Minibinder edits against a Campylobacterales acylphosphatase

The binder covered a patch of acylphosphatase from Campylobacterales made up of a glycine- and tryptophan-bearing loop, the start of the helix after it, a neighbouring proline-leucine loop and a little adjacent strand. Nothing was measured at the bench: structures and outcomes alike came from computational prediction.

Target sequence: MKRYRCIVKGVVQGVWYRKHVAEAAEAAGFLGYVQNLPDGSVEAVADMEAERLEEFEKILKKGSPLSQVESIVCEEVPYDTPFHDFRIVR

Starting binder, a helical design of 80 residues: QRFARLQSAGFRRFLRLFRREARHIRTEGLSEKERQLKYRDYMLRIARKNGLIDALYEAQEKVSEEEFTALLDAVVAEVQ

Backbone model:
């Protein structure tokens, strides 16, 4: 079990992106969060086995009907307090 | 009013500003997705220019893309 922090750039704020990602991530059994960042990107943090990173990235790339993802960069980060759901952080 | 829960001062101002743009928005022959994308560009520009990003986010928590598009479709139809 590892924790990944992903930064998503593109048209990803103001387009229901966090809603669609949170719904898809929860349906797939991921635990973590998504958050709008001040620079216009979205941060997504989730715990998973490394083999599932491609699945998570696919969710982030699909986004919402109105989003346009230009890049996704994911890095492993220190595992800390466990997540118990997948939620939207403001 | 179909979307009464969207009555924050910021969202009312957003709708007023969008209404002014709506006279010029051409949607003839566009699919729902094409209208959504066109409205997306207008709504993001209006919200950024006028400091209304938070009001837009609050509204989007309460309605889907389809419901929001229907609201904007109605505004466009009313002013044309």

At the outset, the binder's second helix lay against target Leu66 and the loop running from Val11 to Trp16. Its third helix met target Gln13, Gly14 and Trp16, and its fourth touched Trp16, His20 and Leu66. Every edit below was in the binder, and each mutant was built from and compared with the best design so far, called the working design.

1. With Val63 to Met and Glu65 to Val, affinity for the target was estimated to be higher than at the start. Met63, in a binder loop, kept the backbone hydrogen bond to target Trp16. Val65, on the fourth helix, gave up the glutamate's hydrogen bond to target His20 but still lay against Trp16 and Leu66, greasy neighbours that plausibly preferred it to a carboxylate. Binder Leu44 also reached target Val15, while binder Tyr57 lost target Gln13. The edits could not be credited separately, and both entered the working design.

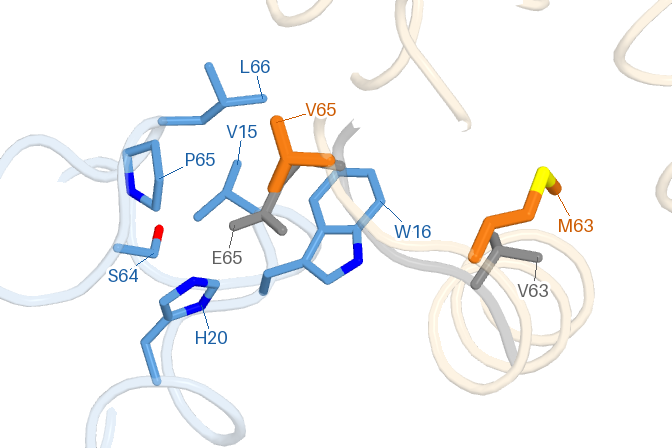
Glu65 to Val and Val63 to Met near target Trp16, His20 and Leu66, with old side chains gray, new ones orange and target residues blue. In every panel, a dashed line is a polar contact in that particular model; the text counts only contacts that most of the models share.

2. With Tyr57 to Asp in place, the binder was predicted to outbind the working design. The tyrosine, on the third helix, had rested on target Gly14 and hydrogen-bonded to Asn36. Aspartate kept that bond, added one to the Gly14 backbone and formed a salt bridge with target Arg18. Binder Gln60 gained bonds to the backbone of target Val15 and Trp16, although binder Arg40 left target Val11. A shorter polar side chain may have let the helix settle against the loop. Asp57 was kept.

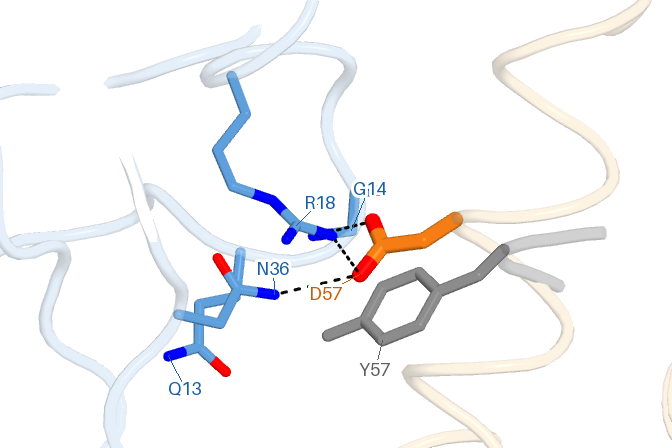
Tyr57 to Asp, with target Gly14, Arg18 and Asn36.

3. The computed effect of Gln60 to Leu and Val65 to Trp on binding was strongly unfavorable. Gln60 had hydrogen-bonded to the target backbone at Gly14, Val15 and Trp16. Leucine, with no polar side-chain atoms, retained only a backbone bond and packing at Trp16. Trp65 touched target Trp16 and Pro65 but lost Leu66, as did binder Gln36. Either the missing amide or the bulky indole could have been responsible, and a new salt bridge from binder Glu61 to target Arg18 did not compensate.

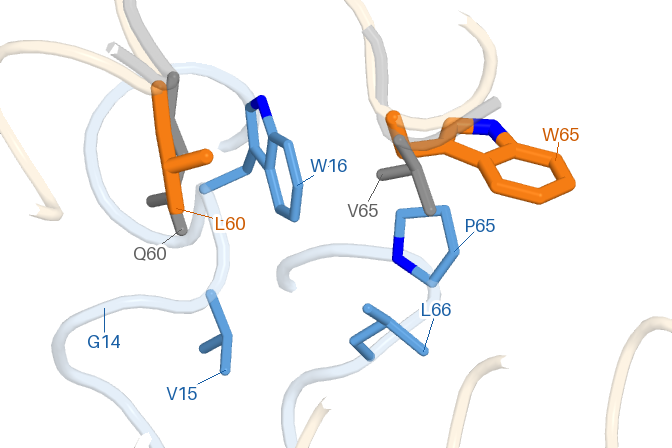
Gln60 to Leu and Val65 to Trp, with target Gly14, Val15, Trp16, Pro65 and Leu66.

4. The Val65 to Tyr mutant was modelled as a worse binder than the working design. Tyrosine kept the valine's contacts with target Trp16 and Leu66 and added Pro65, and binder Arg40 regained target Val11. However, binder Gln36 and Leu37 both came away from target Leu66. The ring probably took up too much room for the second helix to stay seated.

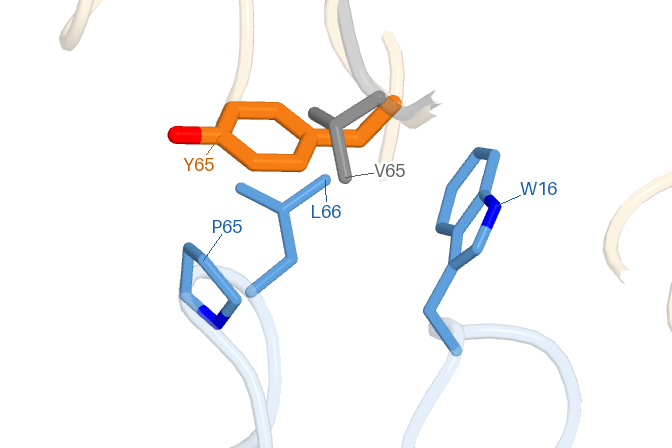
Val65 to Tyr, with target Trp16, Pro65 and Leu66.

5. Carrying Ile53 to Val and Glu61 to Gly, the binder was expected to underperform the working design. On the third helix, Ile53 had only grazed the target, and valine made no lasting contact. Gly61 forfeited the salt bridge to target Arg90. Binder Asp57 also lost its hydrogen bonds to target Gly14 and Asn36, and binder Gln60 its bond to the Trp16 backbone. Glycine may have loosened the helix, though its share of the loss was not isolated.

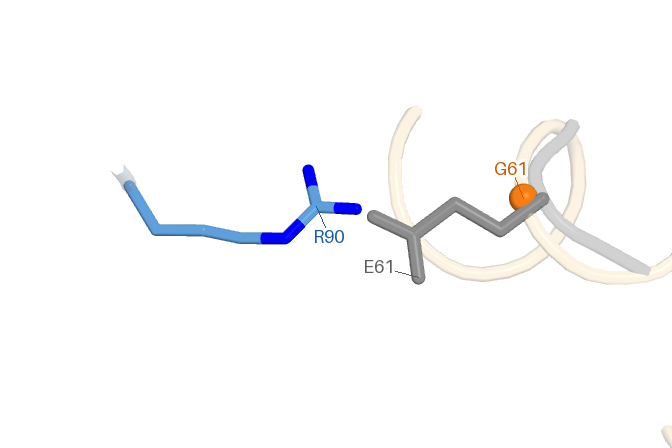
Glu61 to Gly, with target Arg90.

6. The affinity of the Val65 to Ile mutant was estimated to be higher than that of the working design. Isoleucine held on to target Trp16 and Leu66 and extended to Pro65 without costing contacts elsewhere. One more carbon on the same beta-branched frame apparently filled the space without the crowding suspected for tyrosine. Ile65 was carried forward.

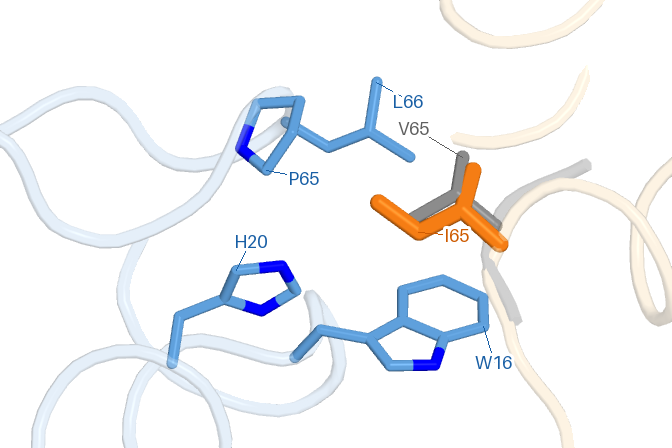
Val65 to Ile, with target Trp16, His20, Pro65 and Leu66.

7. With Gln36 to Phe and Met43 to Glu, both on the second helix, the binder was predicted to fall far short of the working design. Phe36 lay against target Leu66 as the glutamine had. Glu43 hardly reached target Trp16, where methionine had packed, and binder Lys33 lost its bond to the backbone of target Pro65. A charge replacing a hydrophobic partner of the indole seemed the likelier problem, but neither edit was tried alone.

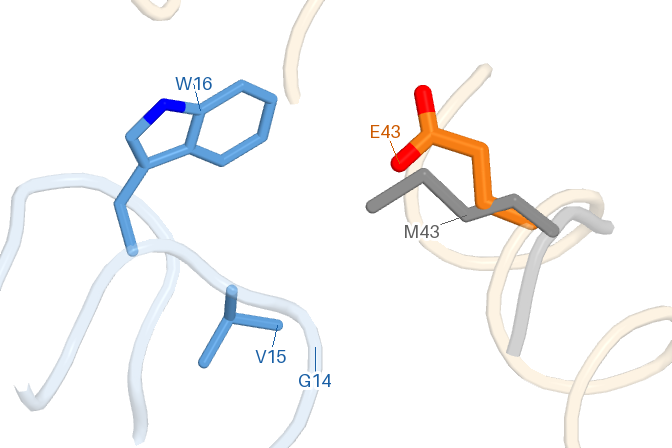
Met43 to Glu, with target Gly14, Val15 and Trp16.

8. The modelled effect of Asp57 to Thr and Ile65 to Met on binding was unfavorable. Threonine only brushed target Gly14, Arg18 and Asn36, all of which aspartate had bonded to. Binder Gln60 lost its bonds to the backbone of target Val15 and Trp16, and binder Lys33 let go of target Pro65, while binder Glu61 picked up target Arg18. Met65 touched the same residues as isoleucine, so the visible damage lay mostly around position 57, although a more flexible methionine might also have contributed.

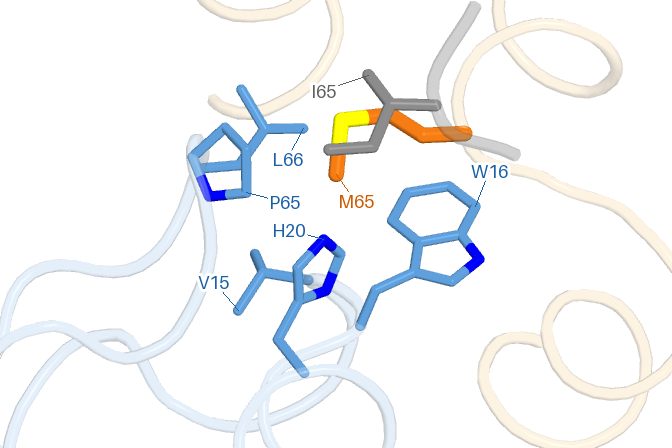
Ile65 to Met, with target Trp16, His20, Pro65 and Leu66.

9. The mutant with Lys33 to Ile and Phe68 to Ile was computed to be about as good a binder as the working design. Ile33, on the second helix, could not make the lysine's hydrogen bond to the backbone of target Pro65, while Ile68, on the fourth, still met target Trp16. Unless the edits cancelled out, that bond was worth little. Neither edit was retained.

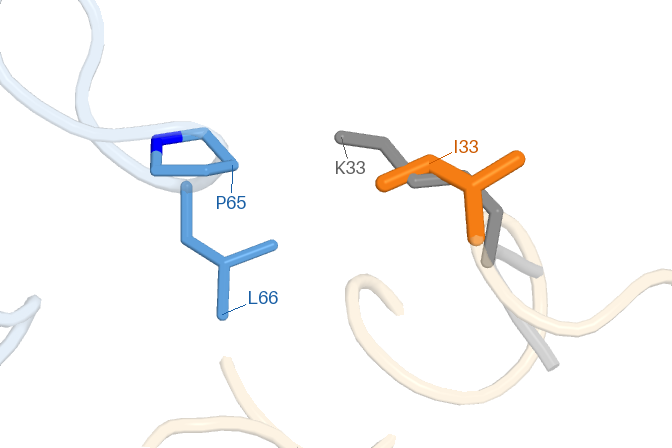
Lys33 to Ile, with target Pro65 and Leu66.

10. With Phe68 to Ile alone, the binder was expected to track the working design closely. Isoleucine stood in for phenylalanine against target Trp16, suggesting that this contact needed no aromatic ring. It also implied that the Lys33 edit in the previous mutant had been close to neutral. Phe68 stayed in the working design.

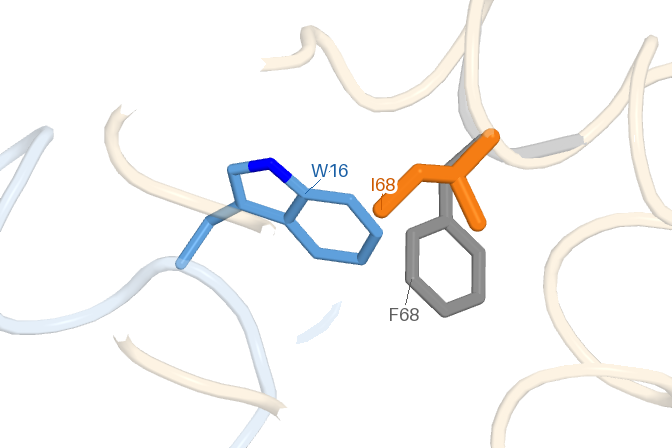
Phe68 to Ile, with target Trp16.

11. For Glu58 to Phe, the estimated affinity was close to that of the working design. Neither side chain at this third-helix position made a persistent contact with the target, which probably explained why so large a chemical change mattered so little. The edit was not kept.

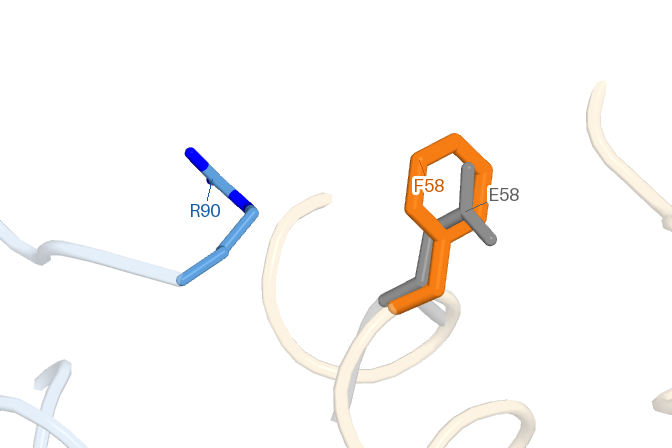
Glu58 to Phe, with target Arg90.

12. With Leu56 to Gln, the binder was predicted to do far worse than the working design. Leu56, on the third helix, had made only glancing contact with target Gly14, yet the mutant could not be placed reliably on the target. So slight a contact did not explain the loss. The leucine may have helped hold the binder's own helices in position, a job poorly suited to a polar amide.

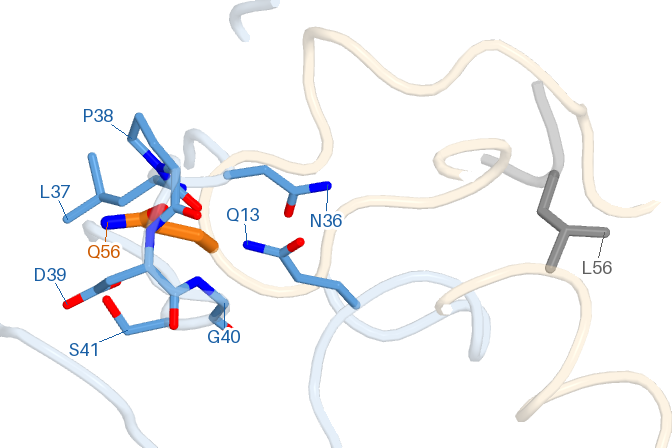
Leu56 to Gln, laid onto the earlier design's pose, with target Gln13, Asn36, Leu37 and Pro38.

13. The predicted effect of Leu56 to Arg and Phe68 to Met was strongly unfavorable. Again no trustworthy binding arrangement emerged, so there were no new contacts to compare. Position 68 had tolerated isoleucine against target Trp16, whereas a polar residue at 56 had been damaging by itself. That pointed to the arginine, without clearing the methionine.

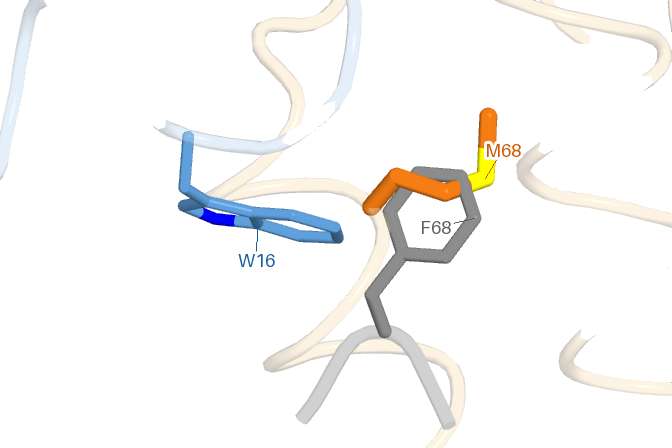
Phe68 to Met, laid onto the earlier design's pose, with target Trp16.

14. The Ile65 to Arg mutant was modelled as a weaker binder than the working design. Arginine still lay along target Trp16, Pro65 and Leu66. Binder Leu56 came closer to target Gly14, and binder Lys33 lost its apparently dispensable bond to target Pro65. These shifts explained little, but a long, charged side chain presumably suited this nonpolar patch less well than compact isoleucine.

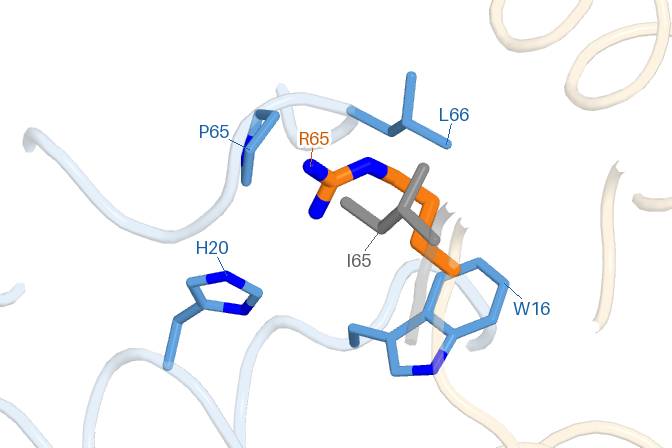
Ile65 to Arg, with target Trp16, His20, Pro65 and Leu66.

15. With Asp57 to Ser and Phe68 to Thr included, the binder was expected to outbind the working design. Serine kept the hydrogen bond to target Asn36, which threonine had not, but gave up Gly14 and Arg18. Binder Glu61 switched from target Arg90 to Arg18, and binder Gln60 lost the bond from its own backbone to target Trp16. Thr68 still touched that tryptophan. The contacts did not clearly account for the gain, and neither edit was isolated, but the aspartate's charge was evidently not essential. Both edits were adopted.

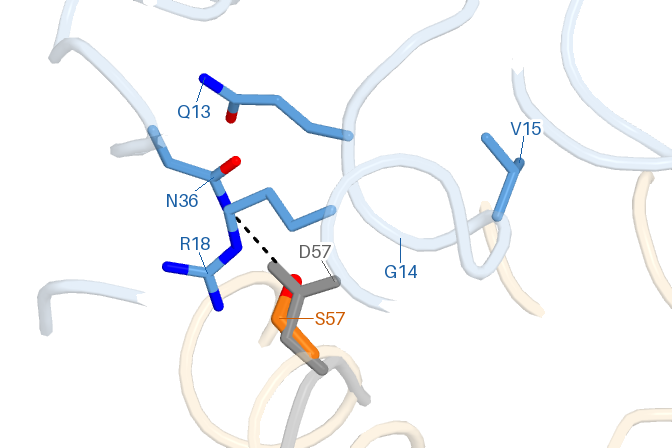
Asp57 to Ser, with target Gly14, Arg18 and Asn36.

16. The affinity of the Gln60 to Asn mutant was estimated to be near that of the working design. The shorter amide still bonded to the backbone of target Val15 and Trp16, and traded the bond to Gly14 for one from its own backbone to Trp16. Binder Met43 and Leu44 slipped off target Trp16 and Gly14, respectively. Having an amide seemed to matter more than its exact reach. Gln60 was left in place.

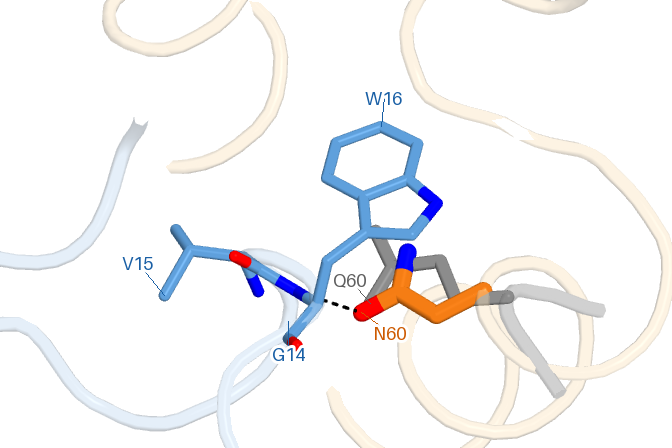
Gln60 to Asn, with target Gly14, Val15 and Trp16.

17. With Lys33 to Leu and Gln36 to Asn, the binder was predicted to roughly match the working design. Lys33 by now only skimmed target Pro65 and Leu66, and leucine did likewise. The new asparagine rested on target Leu66 as the glutamine had, and binder Glu61 regained target Arg90. This edge of the interface appeared tolerant, and the working design was unchanged.

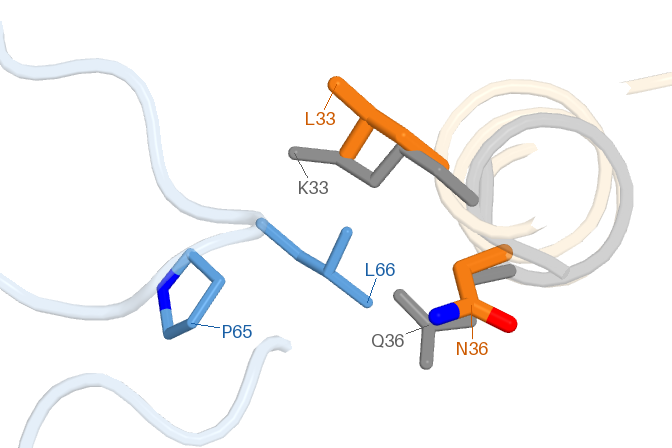
Lys33 to Leu and Gln36 to Asn, with target Pro65 and Leu66.

18. The computed effect of Met63 to Asp and Ile65 to Tyr on binding was strongly unfavorable. Asp63 preserved the backbone bond to target Trp16. Tyr65 touched target Trp16, Pro65 and Leu66 but missed His20, which isoleucine reached in the working design. Binder Glu61 regained target Arg90 to no avail. Tyrosine had already fared poorly here, and the loop aspartate may have added to the penalty, though the contacts did not show how.

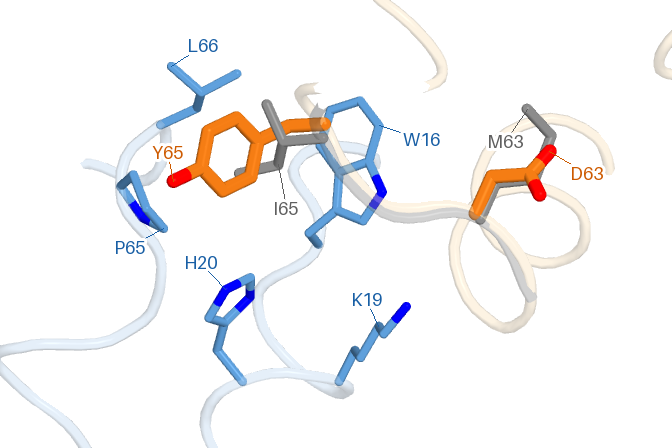
Ile65 to Tyr and Met63 to Asp, with target Trp16, Lys19, His20, Pro65 and Leu66.

The best design overall was mutant 15, which differed from the start by Tyr57 to Ser, Val63 to Met, Glu65 to Ile and Phe68 to Thr. It was predicted to bind far better than the starting design, with a confidently modelled interface.

Final sequence: QRFARLQSAGFRRFLRLFRREARHIRTEGLSEKERQLKYRDYMLRIARKNGLIDALSEAQEKMSIEETTALLDAVVAEVQ

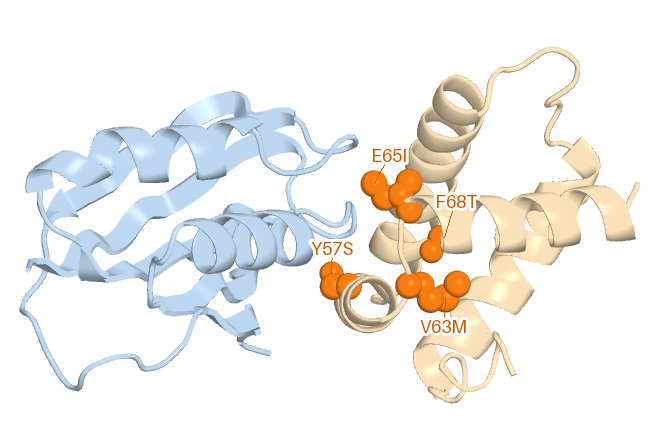
The whole final complex, with the target pale blue, the binder pale orange and side chains that differ from the start as orange spheres.

Taken together, the predictions favored a binder that surrounded target Trp16 and Leu66 while hydrogen-bonding to the backbone from Gly14 to Trp16. The clearest preference was at binder position 65, for a compact, branched hydrophobe: isoleucine did best, while tyrosine and arginine each lost ground alone. Binder Met43 and Thr68 also lay against target Trp16, with no ring needed at 68, and Met63 bonded to it through the backbone. Binder Gln36, Leu37 and Arg40 covered target Leu66, and binder Leu44 met target Gly14 and Val15.

On the polar side, the predictions favored an amide at binder position 60, a small residue at 57 able to bond to target Asn36, and a glutamate at 61 within reach of target Arg18 or Arg90. Binder positions 33 and 58 appeared forgiving. The predictions argued against bulk or charge at 65 and against a polar replacement for Leu56, however little it touched the target. Leucine at 60, glycine at 61 and acids at 43 or 63 also looked best avoided, though each was seen only alongside another edit.